Nanobody changes against a Domibacillus MarR family transcriptional regulator

The nanobody covers a mostly helical surface on a MarR family transcriptional regulator from Domibacillus. One part is a helix end and the loop after it, and the other is a helical stretch rich in glutamate and glutamine. All structures and binding outcomes here are computed, not measured in the lab.

Target sequence: MQKKSYLPDLLSDKHLLLRQKVRMLWQQSGREDVTLAESHLLSLLEQQPETIAGAARKMNISRQAVHRCAKGLIEKNYIDDKMIQKNERDKVLVLTDKGSAFCREIIEVKQQVEEEIAEKIGHENVIWLKKLLEENWGNKIM

Starting nanobody: DVQLVESGGGLVQPGGSLRLSCAASESLRRLIIMAWYRQGPGEQRELVAVISLSGSTNYADSVKGRFTISRDNAKNMVYLLMSNLRPEDTAVYYCNRLASGPWGQGTQVTVSS

Here is the predicted structure of the unmutated complex.
Amino acid sequence: MQKKSYLPDLLSDKHLLLRQKVRMLWQQSGREDVTLAESHLLSLLEQQPETIAGAARKMNISRQAVHRCAKGLIEKNYIDDKMIQKNERDKVLVLTDKGSAFCREIIEVKQQVEEEIAEKIGHENVIWLKKLLEENWGNKIM
Amino acid sequence: DVQLVESGGGLVQPGGSLRLSCAASESLRRLIIMAWYRQGPGEQRELVAVISLSGSTNYADSVKGRFTISRDNAKNMVYLLMSNLRPEDTAVYYCNRLASGPWGQGTQVTVSS
């Protein structure tokens, strides 16, 4: 350890590492490549449809970046943009059947990444880490 | 350390069939995603087929429709059923967890008249 490490930095570094491992395994399974941002957006849409603005807030990136990501996913037929039936400004992004299949299949890739980590740092430690990450760490920001 | 032992290779005529087996020393449920690879003479190792824990599969274009990967999690076995074999399928076939090493000895498949 060449410097003192704080929790926000450790989590940020590991978050990036984990997403890269998931993408790598997905690619090596011979499936169509998706970017890290595309995978993240697909994950959000699995939980519920989102507007561009809603996704941008949840992903903590610009609306422009989400729009580029969504355009790519629409071209690949992973998502669709649907009107909530008012006007063109109330579009939401939704998964197609192909997008839903991606979300189901990526879960097993995530499971393998977790198992590989558990082999390195111990299965009990991974279980404990996940429990701590799921705890309430204080939900007030201000 | 996971031990993976491939078997079932042999000499077969074009159009023939073989069933490869892979015995794992660790639970397939912990390995999650299993794959068959192959390496022909002077070639790099290439992915042939993938099977997830739930049974979802993916195949290289060169074998699609001819090869079938399957798994028996209770027996810790992975299989590759190869049908309508061609000379270009001649290779050493390896079983492993997806994107993992180290590699076992493999099992030789030779398709020749």

Numbering runs sequentially along each chain, without an antibody scheme. Each trial changes the parent sequence, meaning the best binder so far.

1. Change Leu53Arg; predicted standing against the parent sequence: outperforms it. In CDR2, leucine only grazes target Glu108, whereas arginine hydrogen-bonds to target Gln111. A long polar side chain plausibly suits this polar patch, at least in the present sequence. Arg53 is carried forward.

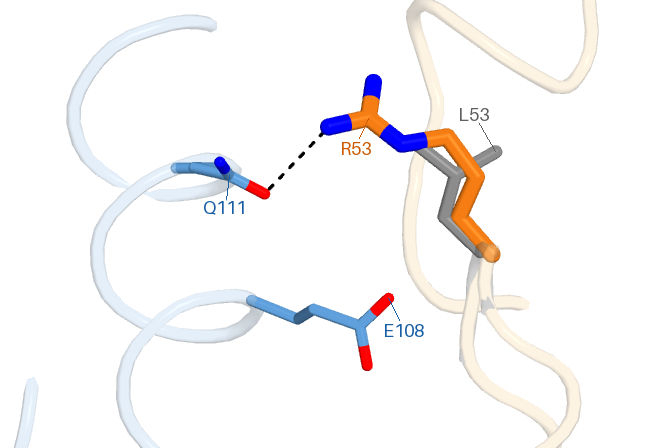
Leu53Arg beside target Glu108 and Gln111, with the old side chain gray, the new one orange and target residues blue. Throughout, dashed lines are the polar contacts of just the one model drawn; the discussion ignores those that don't recur across predictions.

2. As I read the prediction, Ile33Phe is a large loss for binding. This CDR1 isoleucine rests against target Val109 and makes a backbone hydrogen bond to target Gln112. Phenylalanine keeps both and adds packing against target Glu108 and Gln112, but binder Leu47, Asn58 and Ala99 lose their packing on target Ser29, Arg31 and Gln28, respectively. The ring may be too bulky for the binder to seat as before. Ile33 stays.

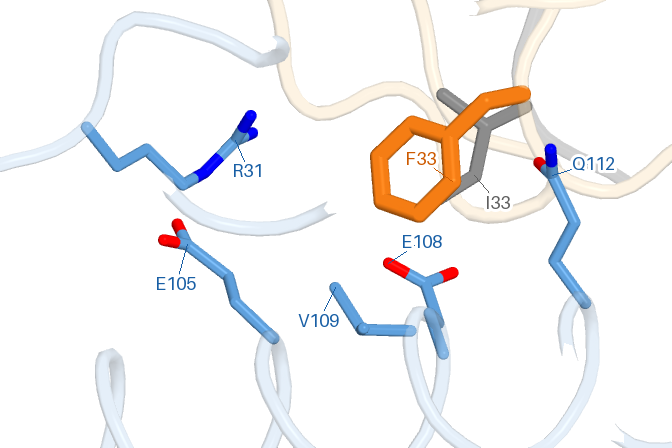
Ile33Phe with target Glu108, Val109 and Gln112.

3. The predicted effect of Ile33Asp on binding is strongly negative. No reliable pose emerges, so the new contacts are unknown. A likely difficulty is that aspartate puts a negative charge where isoleucine covers hydrophobic target Val109, amid several glutamates. The change is dropped.

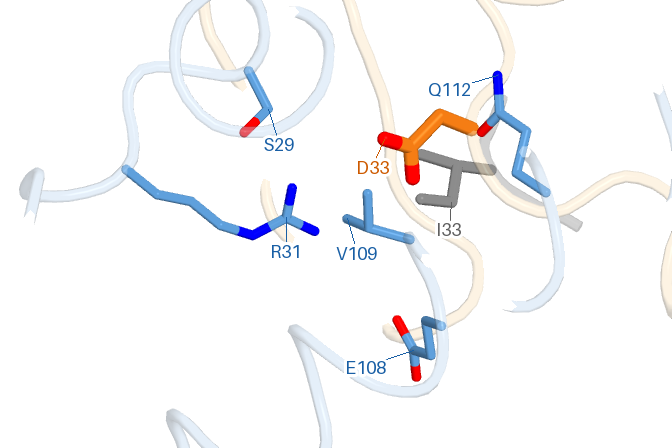
Ile33Asp with target Glu108, Val109 and Gln112.

4. Changes Ile33Leu/Ala99Gly; modelled standing against the parent sequence: ahead of it. Leu33 preserves the contact with target Val109 and the backbone bond to target Gln112, and now also packs against that glutamine. In CDR3, Ala99 lies against target Gln28, while glycine only skims it and target Leu25. Binder Arg30 gains packing on target His123. Leucine's shape may fit better, but the two changes cannot be credited separately. Both are kept.

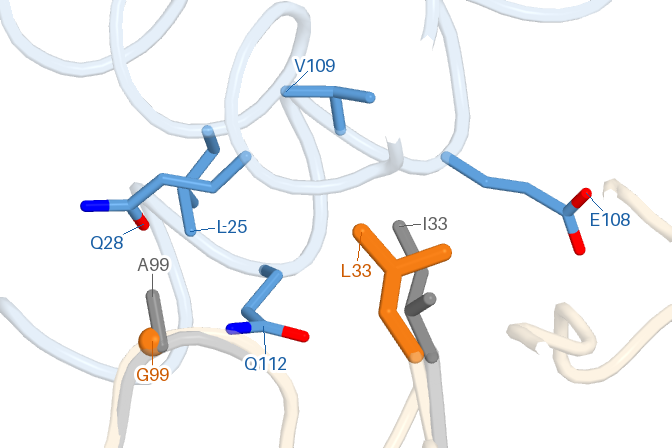
Ile33Leu/Ala99Gly with target Leu25, Gln28, Val109 and Gln112.

5. The way I see it, Ser56Trp is a predicted gain for binding. The CDR2 serine offers a hydrogen bond to target Arg31. Tryptophan instead lies against target Trp26, Arg31 and Glu105, and hydrogen-bonds to the Glu105 backbone and to Glu108. Binder Thr57 and Asn58 also gain hydrogen bonds to target Arg31. The indole, a broad ring with a hydrogen-bond donor, appears to bridge the two parts of the site. Trp56 joins the parent sequence.

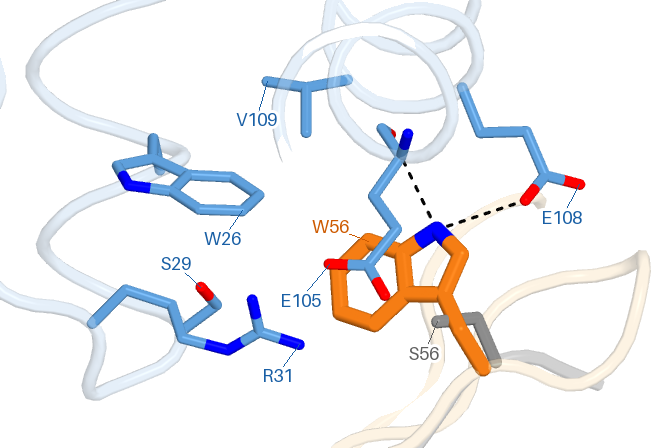
Ser56Trp with target Trp26, Arg31, Glu105 and Glu108.

6. The computed effect of Arg53Leu on binding is neutral. Restoring leucine removes the hydrogen bond to target Gln111 but leaves the backbone bond to target Glu108. Arginine's earlier advantage does not show here, perhaps because the changes adopted since make its bond dispensable. The parent sequence keeps Arg53.

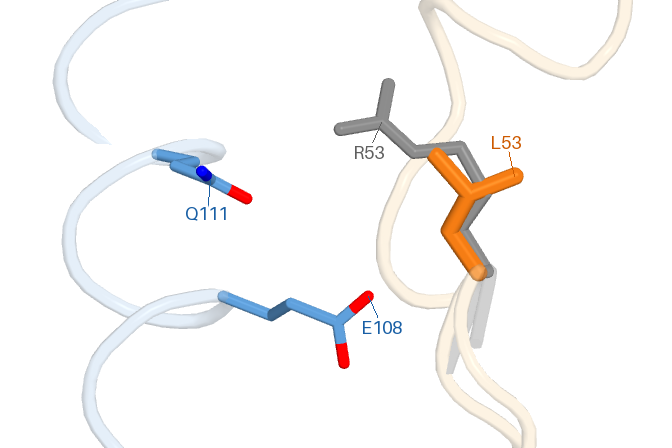
Arg53Leu with target Glu108 and Gln111.

7. Change Trp56Gly; predicted standing against the parent sequence: far behind it. Glycine gives up the ring's packing and hydrogen bonds, leaving only a faint touch on target Arg31. Binder Thr57 and Asn58 lose their bonds to that arginine too, which suggests that tryptophan supports its neighbours' contacts. Trp56 stays.

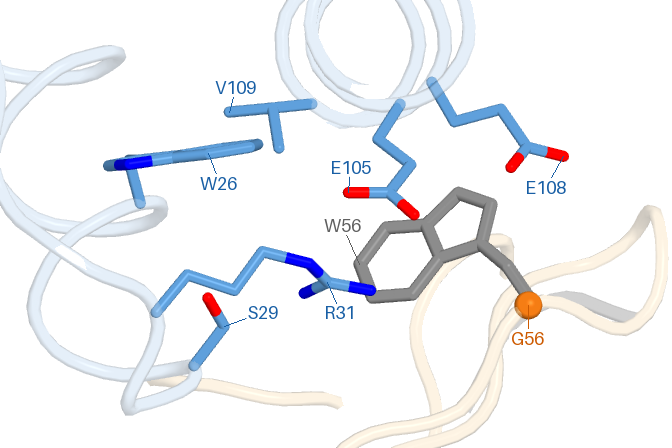
Trp56Gly with target Trp26, Arg31, Glu105 and Glu108.

8. I read Ser52Thr/Ser100Thr as a large loss for modelled binding. In CDR2, residue 52 hydrogen-bonds to target Glu108 either way. In CDR3, Ser100 brushes target Glu116, and threonine finds no stable partner. Elsewhere, binder Arg30 loses its hydrogen bond to target His123, and binder Leu33 and Leu47 lose packing on target Leu25 and Ser29. The added methyl groups may shift the binder, though neither change can be blamed alone. Both are dropped.

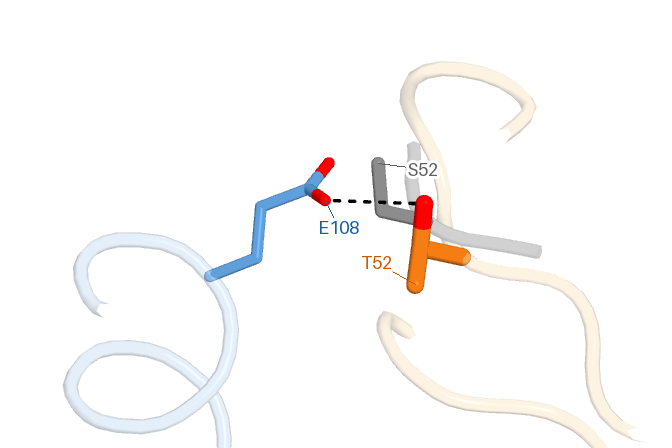
Ser52Thr with target Glu108.

9. The expected effect of Leu98Asn on binding is negative. This CDR3 leucine nestles against target Leu25, Gln28 and Ser29, with a backbone bond to target Gln112. Asparagine trades these for hydrogen bonds to Ser29 and the Leu25 backbone. Although further hydrogen bonds appear elsewhere, polar contacts seem a poor substitute for a nonpolar side chain here. Leu98 is retained.

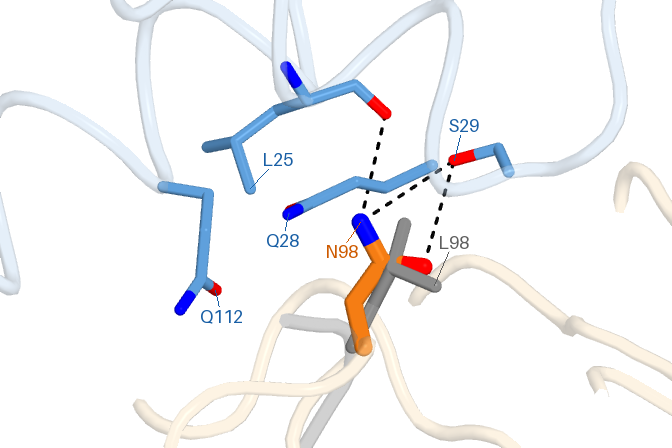
Leu98Asn with target Leu25, Gln28, Ser29 and Gln112.

10. Change Trp56Lys; computed standing against the parent sequence: underperforms it by a wide margin. Of tryptophan's contacts, lysine keeps only the packing against target Glu105, and binder Thr57 and Asn58 again lose their bonds to target Arg31. Despite the nearby glutamates, a flexible positive chain apparently cannot replace the flat ring. The change is discarded.

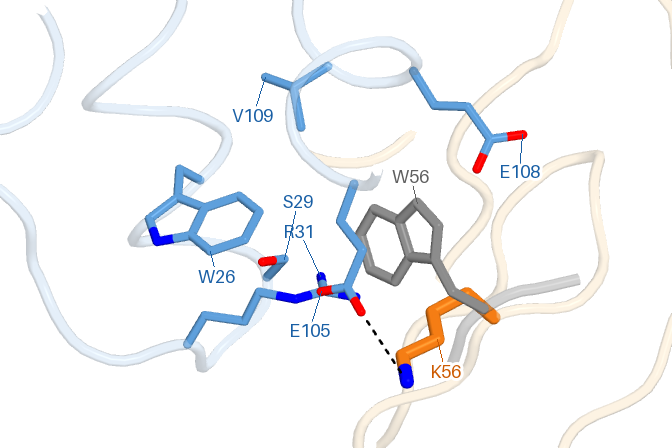
Trp56Lys with target Trp26, Arg31, Glu105 and Glu108.

11. To my eye, Arg30Lys is a non-event for predicted binding. The CDR1 arginine packs against target Glu115 and His123, forming a salt bridge with the first and a hydrogen bond with the second. Lysine hardly reaches Glu115. The contacts do not explain the tie, though the retained positive charge may help. Arg30 remains.

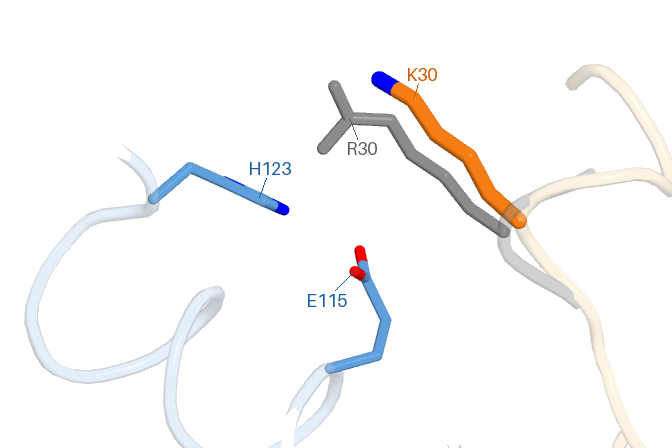
Arg30Lys with target Glu115 and His123.

12. The modelled effect of Val50Ser on binding is strongly negative. In CDR2, valine sits against target Ser29, which the smaller, polar serine scarcely meets. Binder Trp56 also loses its packing on target Trp26 and its bond to the Glu105 backbone, and binder Asn58 its bond to target Arg31. Valine therefore seems to brace the surrounding contacts, and it stays.

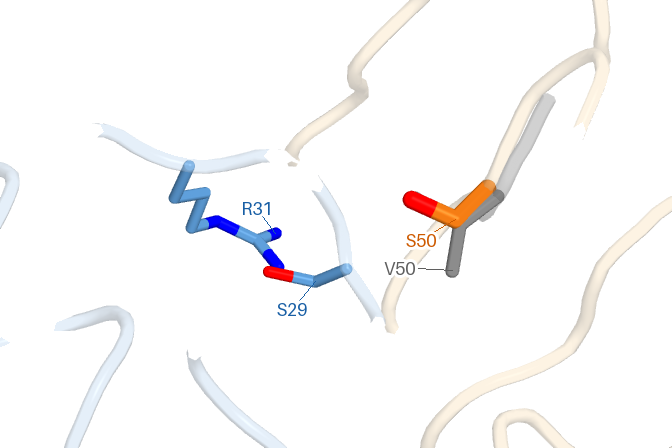
Val50Ser with target Ser29 and Arg31.

13. Change Trp56Tyr; predicted standing against the parent sequence: below it. Tyrosine leans on target Ser29 and Arg31 and hydrogen-bonds to the Ser29 backbone, but lacks tryptophan's contacts with target Trp26, Glu105 and Glu108. The setback is smaller than with glycine or lysine, suggesting that an aromatic ring helps while only the indole spans the site. Trp56 is kept.

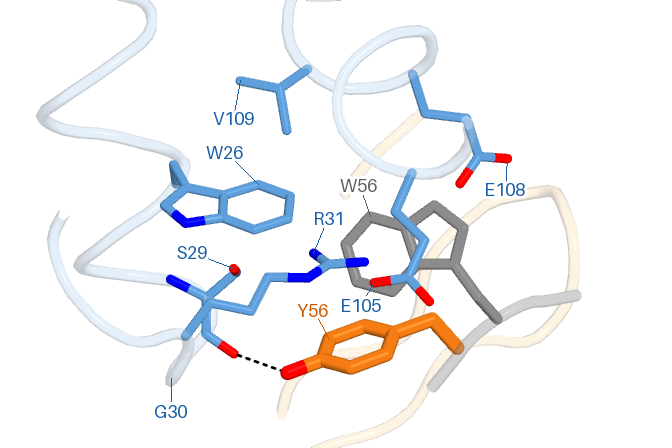
Trp56Tyr with target Trp26, Ser29, Arg31, Glu105 and Glu108.

14. As I see it, Ile32Arg/Ser54Thr is a loss for computed binding. In CDR1, Ile32 lies across target Glu108, Gln111 and Gln112. Arginine keeps both glutamines and hydrogen-bonds to Gln111, but leaves Glu108 and forms no salt bridge. In CDR2, Thr54 retains serine's bonds to target Glu108 and adds packing there. Binder Arg53 loses its bond to target Gln111, possibly through competition between the arginines, and binder Leu33 and Asn58 also shed contacts. Neither change is tested alone, and neither is kept.

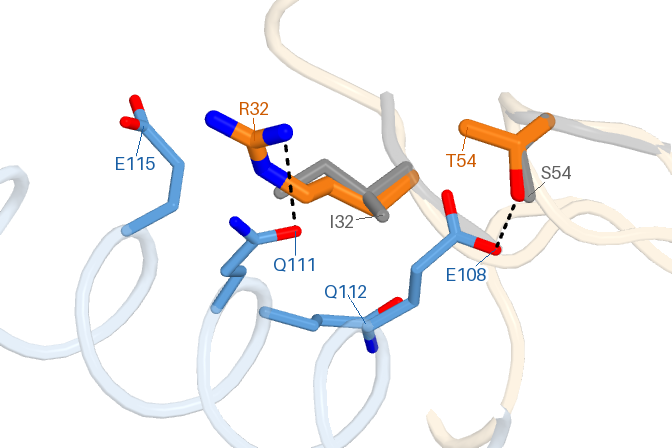
Ile32Arg/Ser54Thr with target Glu108, Gln111, Gln112 and Glu115.

15. The predicted effect of Leu98Ile on binding is neutral. Isoleucine holds the packing on target Gln28 and the backbone bond to target Gln112, while letting go of target Leu25 and Ser29. Set beside asparagine, this suggests that nonpolar character and the retained contacts matter more than exact shape. Leu98 stays.

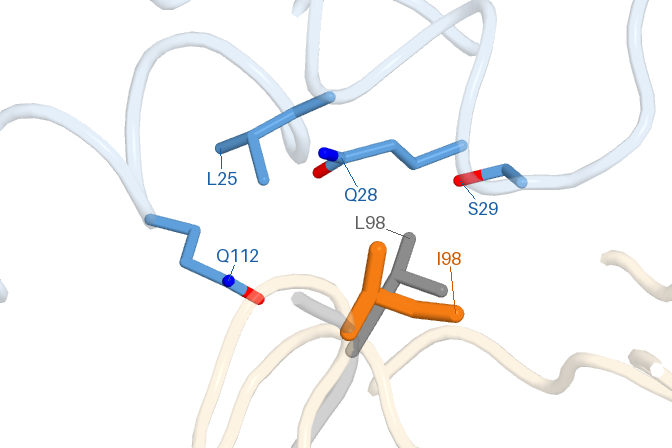
Leu98Ile with target Leu25, Gln28, Ser29 and Gln112.

The best design is the one from trial 5, carrying Ile33Leu/Leu53Arg/Ser56Trp/Ala99Gly. It is predicted to bind far better than the start, and its interface is modelled with confidence.

Final nanobody: DVQLVESGGGLVQPGGSLRLSCAASESLRRLILMAWYRQGPGEQRELVAVISRSGWTNYADSVKGRFTISRDNAKNMVYLLMSNLRPEDTAVYYCNRLGSGPWGQGTQVTVSS

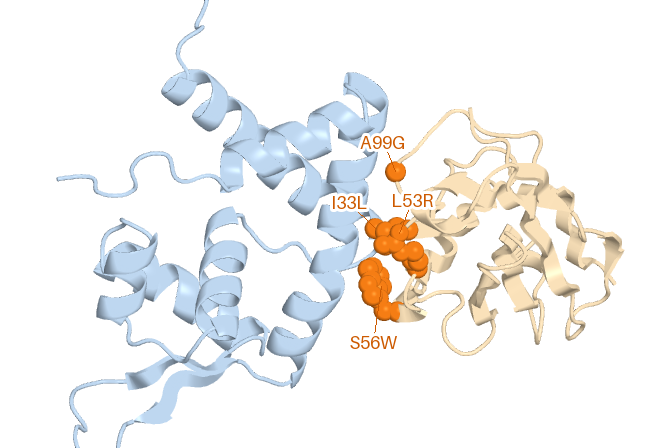
The whole final complex, with the target pale blue, the binder pale orange and side chains that differ from the start as orange spheres.

Although this target surface is largely polar, the predictions favor a binder with well-fitted nonpolar side chains. Position 56 does best with tryptophan, reaching from target Trp26 and Arg31 to Glu105 and Glu108, apparently supported by valine at 50. Position 33 suits a medium aliphatic residue over target Val109, and 98 takes leucine or isoleucine against target Gln28, with both positions making backbone bonds to target Gln112.

Around these, the favored design keeps Ile32 against the target's glutamines, Ser52 and Ser54 bonded to target Glu108, and Arg97, never varied, paired with target Glu119. Binder position 30 tolerates lysine, and 53 tolerates leucine in the final sequence. The predictions disfavor phenylalanine or aspartate at 33, small polar residues at 50 or 98, and glycine, lysine or tyrosine at 56, along with the pairs Ser52Thr/Ser100Thr and Ile32Arg/Ser54Thr.